Scientist: An arginine on a target helix stands out at this site, with several heavy-chain residues gathered around it. The target is restriction endonuclease fold toxin 7 from Xanthomonadales, and the binder is an antibody Fv.

The target sequence is MRKVANIGDKVAVQMGSGKTRFPDGIIESISLSEVKNVSRQGLTSQIRDYLQFSRDNNLRFDLYTNDDTKISGPLQAIIDAGDINHVRLPMN

The starting antibody is VH: EVQLVQSGAEVKKPGESLKISCKGSGYTLEYSWIGWVRQMPGKGLEWMGDILLFSGSTYYSEKFKVQVTISADKSISTAYLQWSSLKASDTAMYYCARLNFVKSGSLVYWGQGTLVTVSS VL: DIVMTQTPLSLSVTPGQPASISCRSSQSLQLSINIQRLHWYLQKPGQSPQLLIYEGRILLEGVPDRFSGSGSGTDFTLKISRVEAEDVGVYYCMQSVKKLKTFGQGTKVEIK

In silico complex, binder last:
């Protein structure tokens, strides 16, 4: 069983946008984690919210996806710039 | 791939204003903290503060928060460092650098530096 | 503020000999057992600083393996197993635990 080990607690968080989100994990002072079991992932308002929150709180943003998840061009550019730690995991 | 290009060297007199720039090339720096680092002649590196381009949020070192203004224009991926009234003690090399959060807040990308000389 | 203290401030090394640089912080830089928010930079003469080692021990891609980093908490060491001419410059440690970053004073390494 492949699980994302030790990503902290799933808690409700009010984002800088004003929306309440539920990141899959927060470890205080270390990371915000989001797990996406999807075929395609783009630079959505959710991802933008997590980028802003992680920057405001000095957190690494860890994005976990399936091995075959298609990443959009805009999101890939952010990953390549070192703004998101993208980790592919076999989830299925 | 990420490059930070700073504005050219400046020679100024005490009391003059100055605004120097740090521009990202190759793609937008919208979600990046850009920091400013001072190096006085023959001295070490000093963190001055940083700015998050997409929001304009700034965070200053206490030493520098009254002495300089950090700003940005995200539409052109540019951060600025600005003095309203230069002093001779502002003579230094100024670097911009980009925080890399995947590498724990290390500074992977640095500008080439802007030499500011303030003399009467 | 977290104070970073480097020793020595200057080091003169015969080519091919080892060098060792110490960095001590006024507060722990350890966020977890595996995460040290301590980084090492080299500023070669006339150049911008460049990252060598992040998280205390991880070499940036392209950095020669004669460089190594160790330590945890408040005490960190950078080592060069065999100093070469291209290693000349000033070495800085930096902490990123706080939003306010701080550097050590620098260690000048020269070939003698």
């Amino acid at each position: 069983m492949r699980k994302v080990a030790n990503i902290g607690d799933k808690v409700a968080v009010q984002m800088g946008s004003g929306k309440t989100r539920f990141p899959d994990g927060i470890i205080e002072s270390i990371s915000l984690s989001e797990v996406k079991n999807v075929s395609r992932q783009g630079l959505t308002s959710q991802i933008r919210d997590y980028l802003q929150f992680s920057r405001d709180n000095n957190l690494r943003f860890d994005l976990y996806t399936n091995d075959d998840t298609k990443i959009s061009g805009p999101l890939q550019a952010i990953i390549d710039a070192g703004d998101i730690n993208h980790v592919r995991l076999p989830m299925n | 791939e990420v490059q930070l290009v700073q504005s050219g060297a400046e020679v100024k007199k005490p009391g003059e204003s100055l605004k120097i720039s740090c521009k990202g090339s190759g793609y937008t720096l919208e979600y990046s903290w850009i920091g400013w680092v001072r190096q006085m002649p023959g001295k070490g590196l000093e963190w001055m503060g940083d700015i998050l381009l997409f929001s304009g949020s700034t965070y200053y070192s206490e030493k520098f928060k009254v002495q300089v203004t950090i700003s940005a224009d995200k539409s052109i991926s540019t951060a600025y460092l600005q003095w309203s009234s230069l002093k001779a003690s502002d003579t230094a090399m100024y670097y911009c650098a980009r925080l890399n959060f995947v590498k724990s807040g290390s500074l992977v990308y640095w500008g080439q530096g802007t030499l500011v000389t303030v003399s009467s | 503020d977290i104070v970073m203290t480097q020793t020595p401030l200057s080091l003169s090394v015969t080519p091919g000999q080892p060098a060792s640089i110490s960095c001590r912080s006024s507060q722990s830089l350890q966020l977890s057992i595996n995460i040290q928010r301590l980084h090492w930079y080299l500023q070669k003469p006339g150049q911008s600083p460049q990252l060598l080692i992040y998280e205390g021990r991880i070499l940036l891609e392209g950095v020669p393996d004669r460089f190594s980093g160790s330590g945890s908490g408040t005490d960190f060491t950078l080592k060069i197993s065999r100093v070469e001419a291209e290693d000349v410059g000033v070495y800085y440690c930096m902490q990123s635990v706080k939003k306010l970053k701080t550097f050590g004073q620098g260690t000048k390494v020269e070939i003698k």

Colleague: That is Arg55. All structures and binding effects here are computed, not measured. Numbering runs sequentially along each chain. Antibody residues are marked heavy or light, and unmarked residues are the target's. Each step builds on the incumbent, the best design so far.

Scientist: What comes of heavy p.Phe54Tyr with light p.Ser32Asn + p.Gln36Asn?

Colleague: Heavy Phe54, in CDR-H2, rests against Gln52. Light Ser32 grazes Ile30, and light Gln36 has no regular partner. Predicted affinity holds level, so the starting design stays. The tyrosine adds a hydrogen bond to Gln52, perhaps merely replacing one with water.

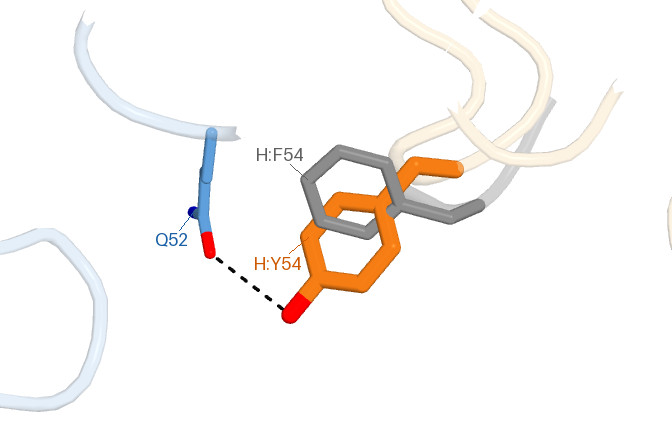
Heavy p.Phe54Tyr beside Gln52, with the old side chain gray, the new one orange and the target blue. Only one of the repeated predictions is pictured each time, with dashes for its possible hydrogen bonds; the text follows the consensus of the predictions, so the two can differ.

Scientist: And heavy p.Trp33Ile with light p.Leu31Val?

Colleague: Heavy Trp33, in CDR-H1, lies against Arg55 and hydrogen-bonds to its backbone, while light Leu31, in CDR-L1, meets Ile30. The pair is predicted to boost binding and is carried forward. Both smaller side chains keep their partners, though the hydrogen bond goes. Less bulk may fit better at either position.

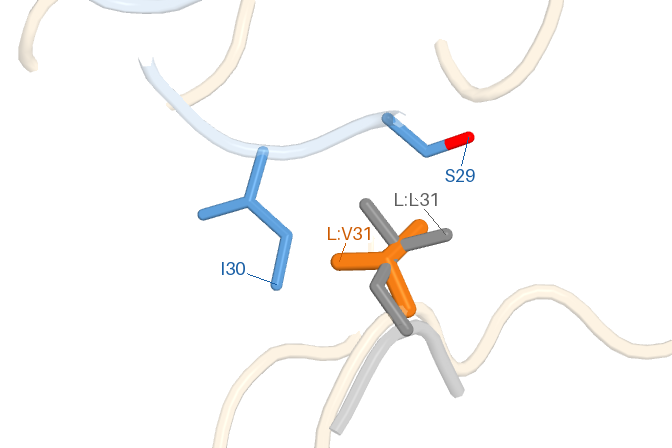
Light p.Leu31Val near Ser29 and Ile30.

Scientist: What about heavy p.Thr28Ser + p.Arg98Trp?

Colleague: Heavy Thr28 skims Ala77 and Ala81. Heavy Arg98, in CDR-H3, forms a salt bridge with Asp83 and bonds to the Ala81 backbone. Predicted affinity falls sharply, and no reliable complex emerges. Losing the charge pair is a plausible cause, since tryptophan cannot supply it.

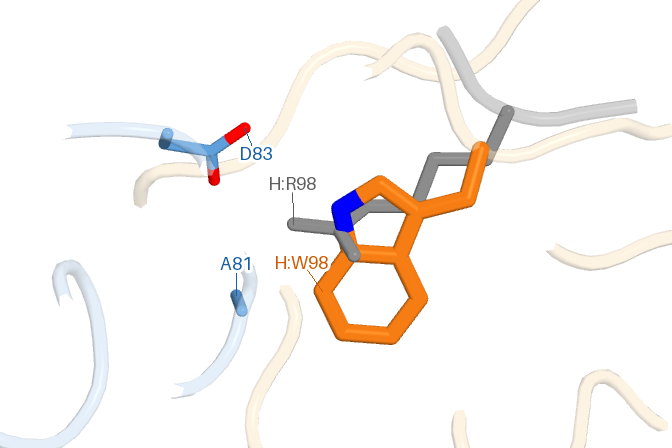
Heavy p.Arg98Trp with Ala81 and Asp83.

Scientist: How does heavy p.Asn100Tyr + p.Val102Ser fare in the same loop?

Colleague: Heavy Asn100 brushes Ala81 and Gly82. Heavy Val102 sits against Gly82 and Asn85, pairing backbones with the glycine. This step is predicted to diminish binding greatly, leaving the antibody's placement uncertain. Tyrosine may crowd that close approach, or serine may give up useful nonpolar contact.

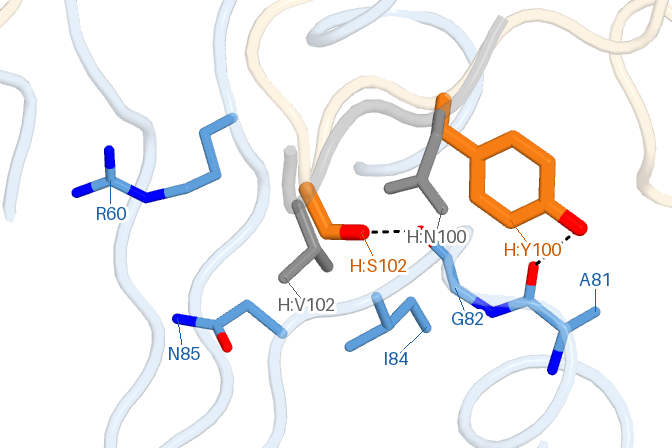
Heavy p.Asn100Tyr + p.Val102Ser around Ala81, Gly82 and Asn85.

Scientist: Take heavy p.Tyr31Phe with light p.Arg37Tyr.

Colleague: Heavy Tyr31 leans on Arg48 and Leu51, and its backbone bonds to Arg55. Light Arg37 hydrogen-bonds to the backbones of Ser29, Ile30 and Asn58. Predicted affinity is about the same, and the incumbent stands. The phenylalanine reaches Ile78 but drops the Arg55 bond, while light Tyr37 only grazes Ile30. Gains and losses may cancel.

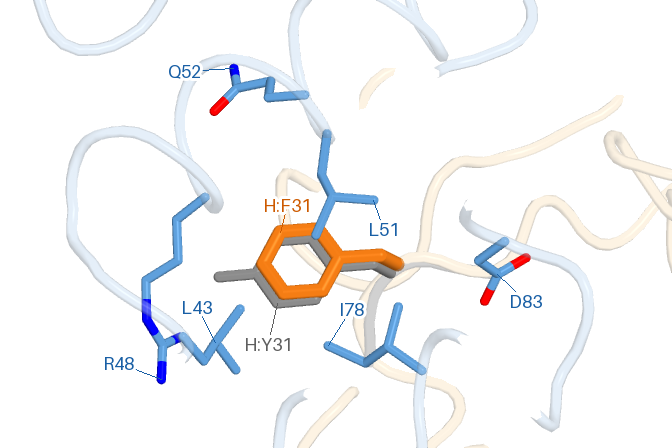
Heavy p.Tyr31Phe among Arg48, Leu51 and Ile78.

Scientist: What happens with light p.Val31Phe + p.Lys101Leu?

Colleague: Light Val31 contacts Ile30, and light Lys101, in CDR-L3, just reaches Asn58. There is a steep fall in predicted affinity, with no trustworthy structure to inspect. The ring may be too large beside Ile30, or the lysine may matter more than its faint contact suggests.

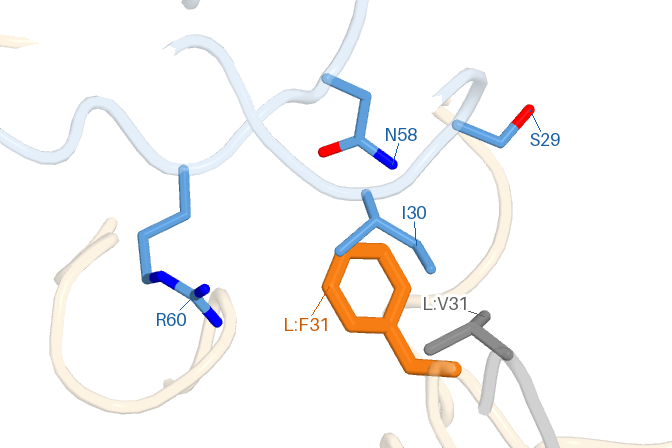
Light p.Val31Phe near Ser29, Ile30 and Asn58.

Scientist: And heavy p.Ile33Leu + p.Phe101Met with light p.Ser96Thr?

Colleague: Both heavy residues flank Arg55, and heavy Phe101 pairs backbones with Gly82. The light Ser96 backbone bonds to Asn58. Predicted binding hardly moves, so none is kept. Leucine and methionine still meet Arg55, methionine also touches Asn58, and threonine retains the backbone bond. These similar side chains seem to be adequate substitutes.

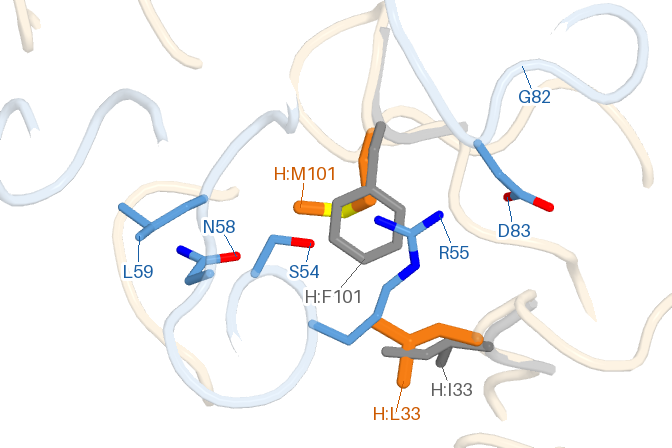
Heavy p.Ile33Leu + p.Phe101Met around Arg55, Asn58 and Gly82.

Scientist: What does heavy p.Ser32Ile + p.Arg98His do?

Colleague: Both old residues engage Asp83, the serine by a hydrogen bond and the arginine by its salt bridge. Predicted affinity falls a long way, and the complex cannot be modelled with confidence. Isoleucine has no side-chain donor and histidine is short and mostly neutral, so Asp83 probably loses its partners.

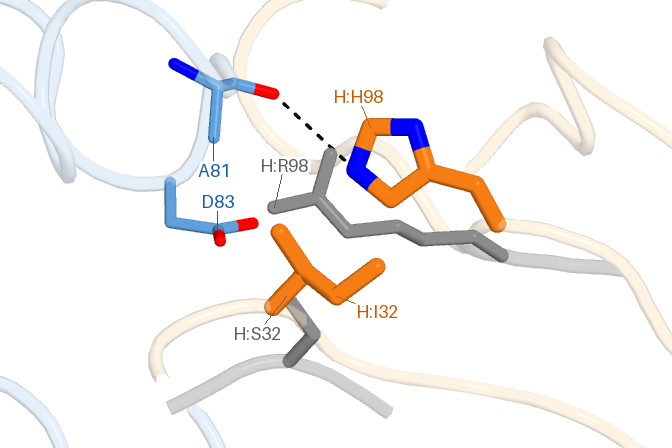
Heavy p.Ser32Ile + p.Arg98His beside Ala81 and Asp83.

Scientist: Consider heavy p.Leu52Phe + p.Phe101Trp with light p.Lys99Leu.

Colleague: Heavy Leu52 and heavy Phe101 press against Arg55, and light Lys99 bonds to its backbone. Predicted affinity rises, making this the incumbent. Heavy Phe52 spans Leu51, Gln52 and Arg55. Heavy Trp101 covers Arg55, Asn58 and Leu59 while keeping the Gly82 bond, and light Leu99 meets Asn58. Nearby, heavy Ser55 gains a bond to Gln52. Larger rings likely cover the helix and adjoining loop more fully, though no single change can take the credit.

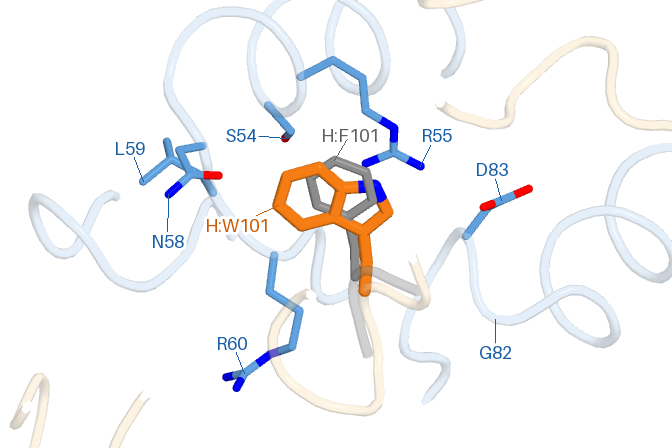
Heavy p.Phe101Trp with Arg55, Asn58, Leu59 and Gly82.

Scientist: What follows from heavy p.Ile33Phe + p.Phe54Tyr + p.Trp101Phe?

Colleague: Heavy Ile33 touches Arg55, heavy Phe54 now rests on Arg48, and heavy Trp101 has the contacts just described. The trio is predicted to diminish binding severely and yields no dependable arrangement. Shrinking the tryptophan may surrender coverage, while a ring at heavy 33 may crowd Arg55.

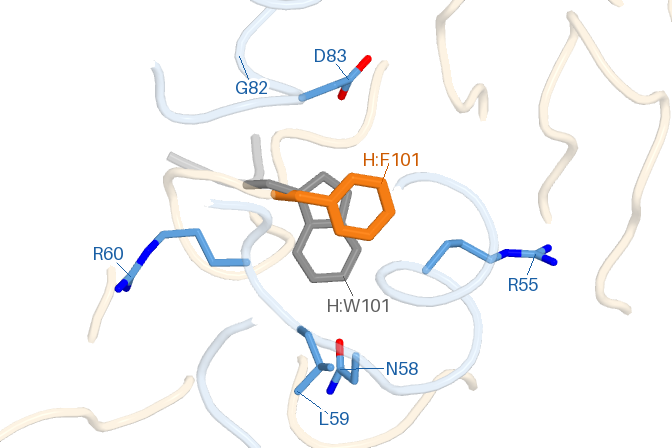
Heavy p.Trp101Phe near Arg55, Asn58 and Leu59.

Scientist: And heavy p.Tyr31Arg + p.Trp101Lys with light p.Ser32Tyr?

Colleague: Heavy Tyr31 nestles among Leu43, Arg48, Leu51 and Ile78. Heavy Trp101 covers Arg55 and the loop beyond, and light Ser32 skims Ile30. Predicted affinity falls drastically, without a credible binding mode. Two aromatics become cations near target arginines, which could both cost packing and add repulsion.

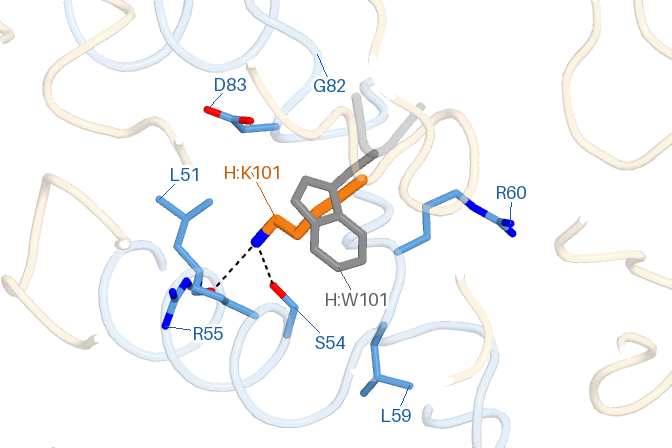
Heavy p.Trp101Lys among Arg55, Leu59 and Arg60.

Scientist: How about heavy p.Tyr27Trp + p.Ser32Ala, in CDR-H1?

Colleague: Heavy Tyr27 lies against Asp80, and heavy Ser32 bonds to Asp83. Together they are predicted to boost binding, and both changes join the incumbent. The tryptophan settles on Ala81, while the alanine scarcely reaches Asp83. Heavy Arg98 loses Ala81 but keeps its salt bridge. Farther off, heavy Ser57 gains a bond to Arg55, and the light Lys98 backbone gains one to Asn58. The benefit may come from the broader ring or from a small shift of the whole interface.

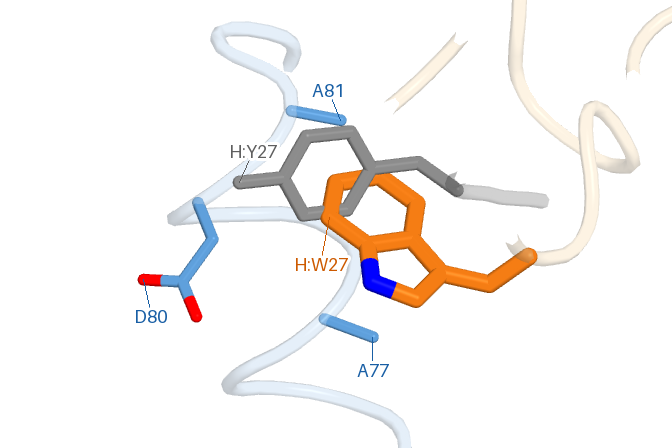
Heavy p.Tyr27Trp beside Ala77, Asp80 and Ala81.

Scientist: What of heavy p.Phe54Gln + p.Trp101Leu?

Colleague: Heavy Phe54 meets Arg48, and heavy Trp101 now lies along Asn58, Leu59 and Arg60. The fall in predicted affinity is large. Glutamine finds no lasting partner, and leucine sits by Ser54 and Arg55 without the Gly82 bond. Light Lys98 and light Lys101 also lose their bonds to Asn58. One or both rings probably help seat the antibody.

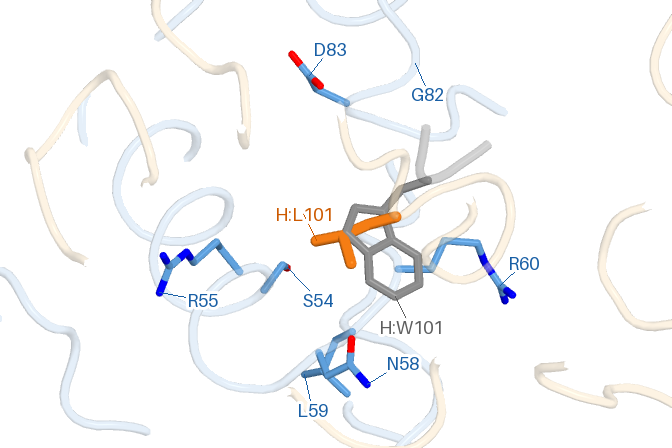
Heavy p.Trp101Leu with Ser54, Arg55, Asn58 and Arg60.

Scientist: Suppose the step is heavy p.Ile33Phe with light p.Lys101Gln.

Colleague: Heavy Ile33 contacts Arg55, and light Lys101 hydrogen-bonds to Asn58. This is predicted to diminish binding markedly. Phenylalanine still touches Arg55, but heavy Phe52 and heavy Ser57 let go of it, and the glutamine loses Asn58. New contacts, including heavy Tyr59 with Asp56, apparently do not compensate. The ring may disturb its neighbours, although the lost lysine could matter as much.

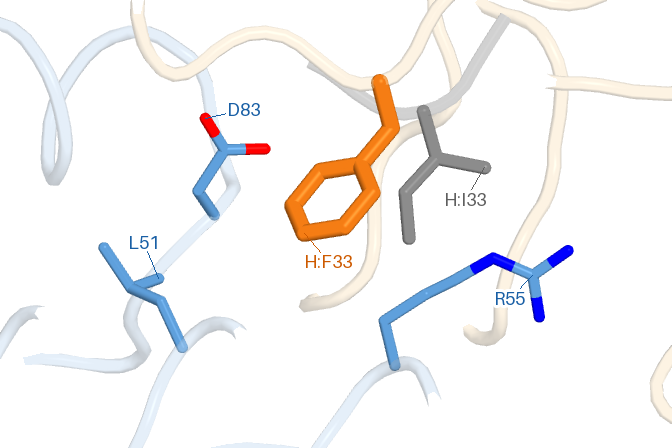
Heavy p.Ile33Phe near Leu51, Arg55 and Asp83.

Scientist: And heavy p.Phe54Tyr + p.Gly105Arg with light p.Ser96Thr?

Colleague: Heavy Phe54 rests on Arg48, heavy Gly105 has no consistent contact, and the light Ser96 backbone bonds to Asn58. Predicted affinity falls steeply. Tyrosine and threonine preserve those contacts, and the arginine bonds to the Ser54 and Leu59 backbones. However, heavy Trp101 leaves Arg60, and light Lys98 and light Lys101 release Asn58. The other two changes appear in earlier neutral steps, so I suspect the arginine displaces its neighbours.

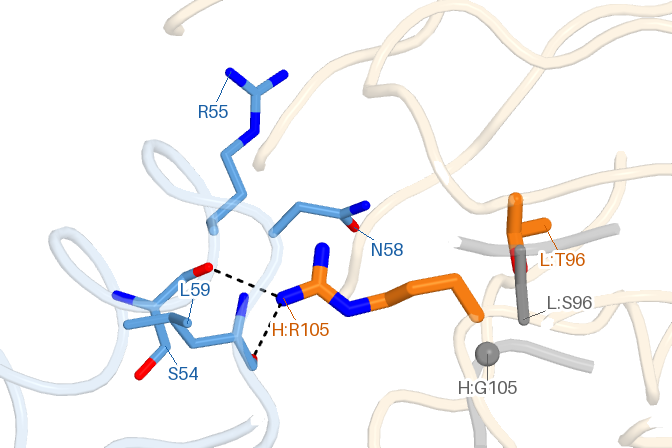
Heavy p.Gly105Arg and light p.Ser96Thr around Ser54, Asn58 and Leu59.

Scientist: Where does light p.Arg37Tyr + p.Leu99Phe lead?

Colleague: Light Arg37 bonds to the Ser29, Ile30 and Asn58 backbones, and light Leu99 touches Asn58. Predicted affinity falls. Tyrosine only brushes Arg60, phenylalanine spreads over Asp56, Asn57 and Asn58, and light Ser96 loses its Asn58 bond. Lost hydrogen bonds may outweigh the added packing, but the same tyrosine is tolerated earlier, so the phenylalanine or the altered surroundings may be responsible.

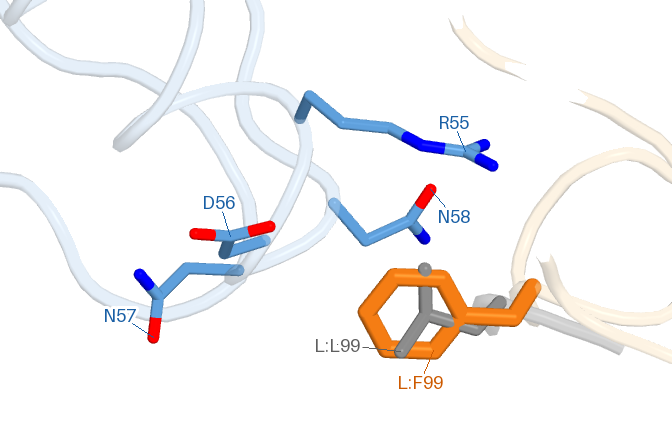
Light p.Leu99Phe beside Asp56, Asn57 and Asn58.

Scientist: Which design comes out best overall?

Colleague: The one carrying heavy p.Tyr27Trp + p.Ser32Ala + p.Trp33Ile + p.Leu52Phe + p.Phe101Trp and light p.Leu31Val + p.Lys99Leu. Its predicted affinity is far above the start's, with moderate confidence in the modelled interface.

Its sequence is VH: EVQLVQSGAEVKKPGESLKISCKGSGWTLEYAIIGWVRQMPGKGLEWMGDIFLFSGSTYYSEKFKVQVTISADKSISTAYLQWSSLKASDTAMYYCARLNWVKSGSLVYWGQGTLVTVSS VL: DIVMTQTPLSLSVTPGQPASISCRSSQSLQVSINIQRLHWYLQKPGQSPQLLIYEGRILLEGVPDRFSGSGSGTDFTLKISRVEAEDVGVYYCMQSVKLLKTFGQGTKVEIK

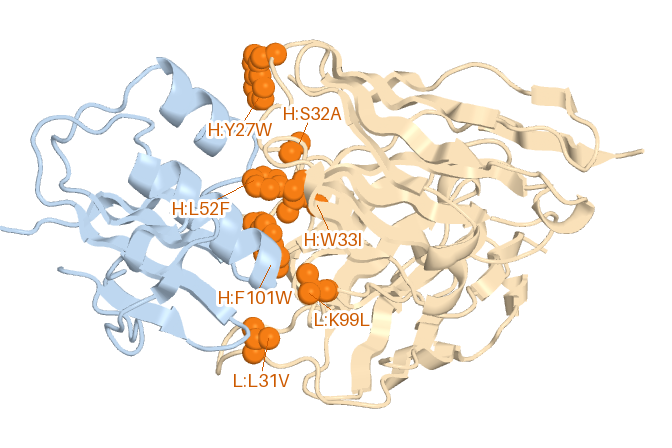
The whole final complex, with the target pale blue, the antibody pale orange and side chains that differ from the start as orange spheres.

Scientist: So what does this target want from a binder?

Colleague: The changes come in groups, so individual preferences are inferences. Around Arg55, the predictions favor an aliphatic residue at heavy 33 and phenylalanine at heavy 52, with heavy Asp50 supplying a salt bridge and heavy Ser57 hydrogen bonds. They favor aromatics at heavy 27, 31 and 54 against the helices, and tryptophan at heavy 101 along Asn58 to Arg60.

They also favor keeping heavy Arg98 opposite Asp83 and heavy Val102 against Gly82. The light chain does best with valine at 31 beside Ile30, and with leucine at 99, lysine at 101 and backbone hydrogen bonds around Asn58.

They argue against phenylalanine at heavy 33 or light 31, bulky residues at heavy 100 or 105, and cations in place of the rings at heavy 31 and 101. Extra hydrogen bonds bring no predicted gain when the contacts around Arg55 or Asn58 loosen in exchange.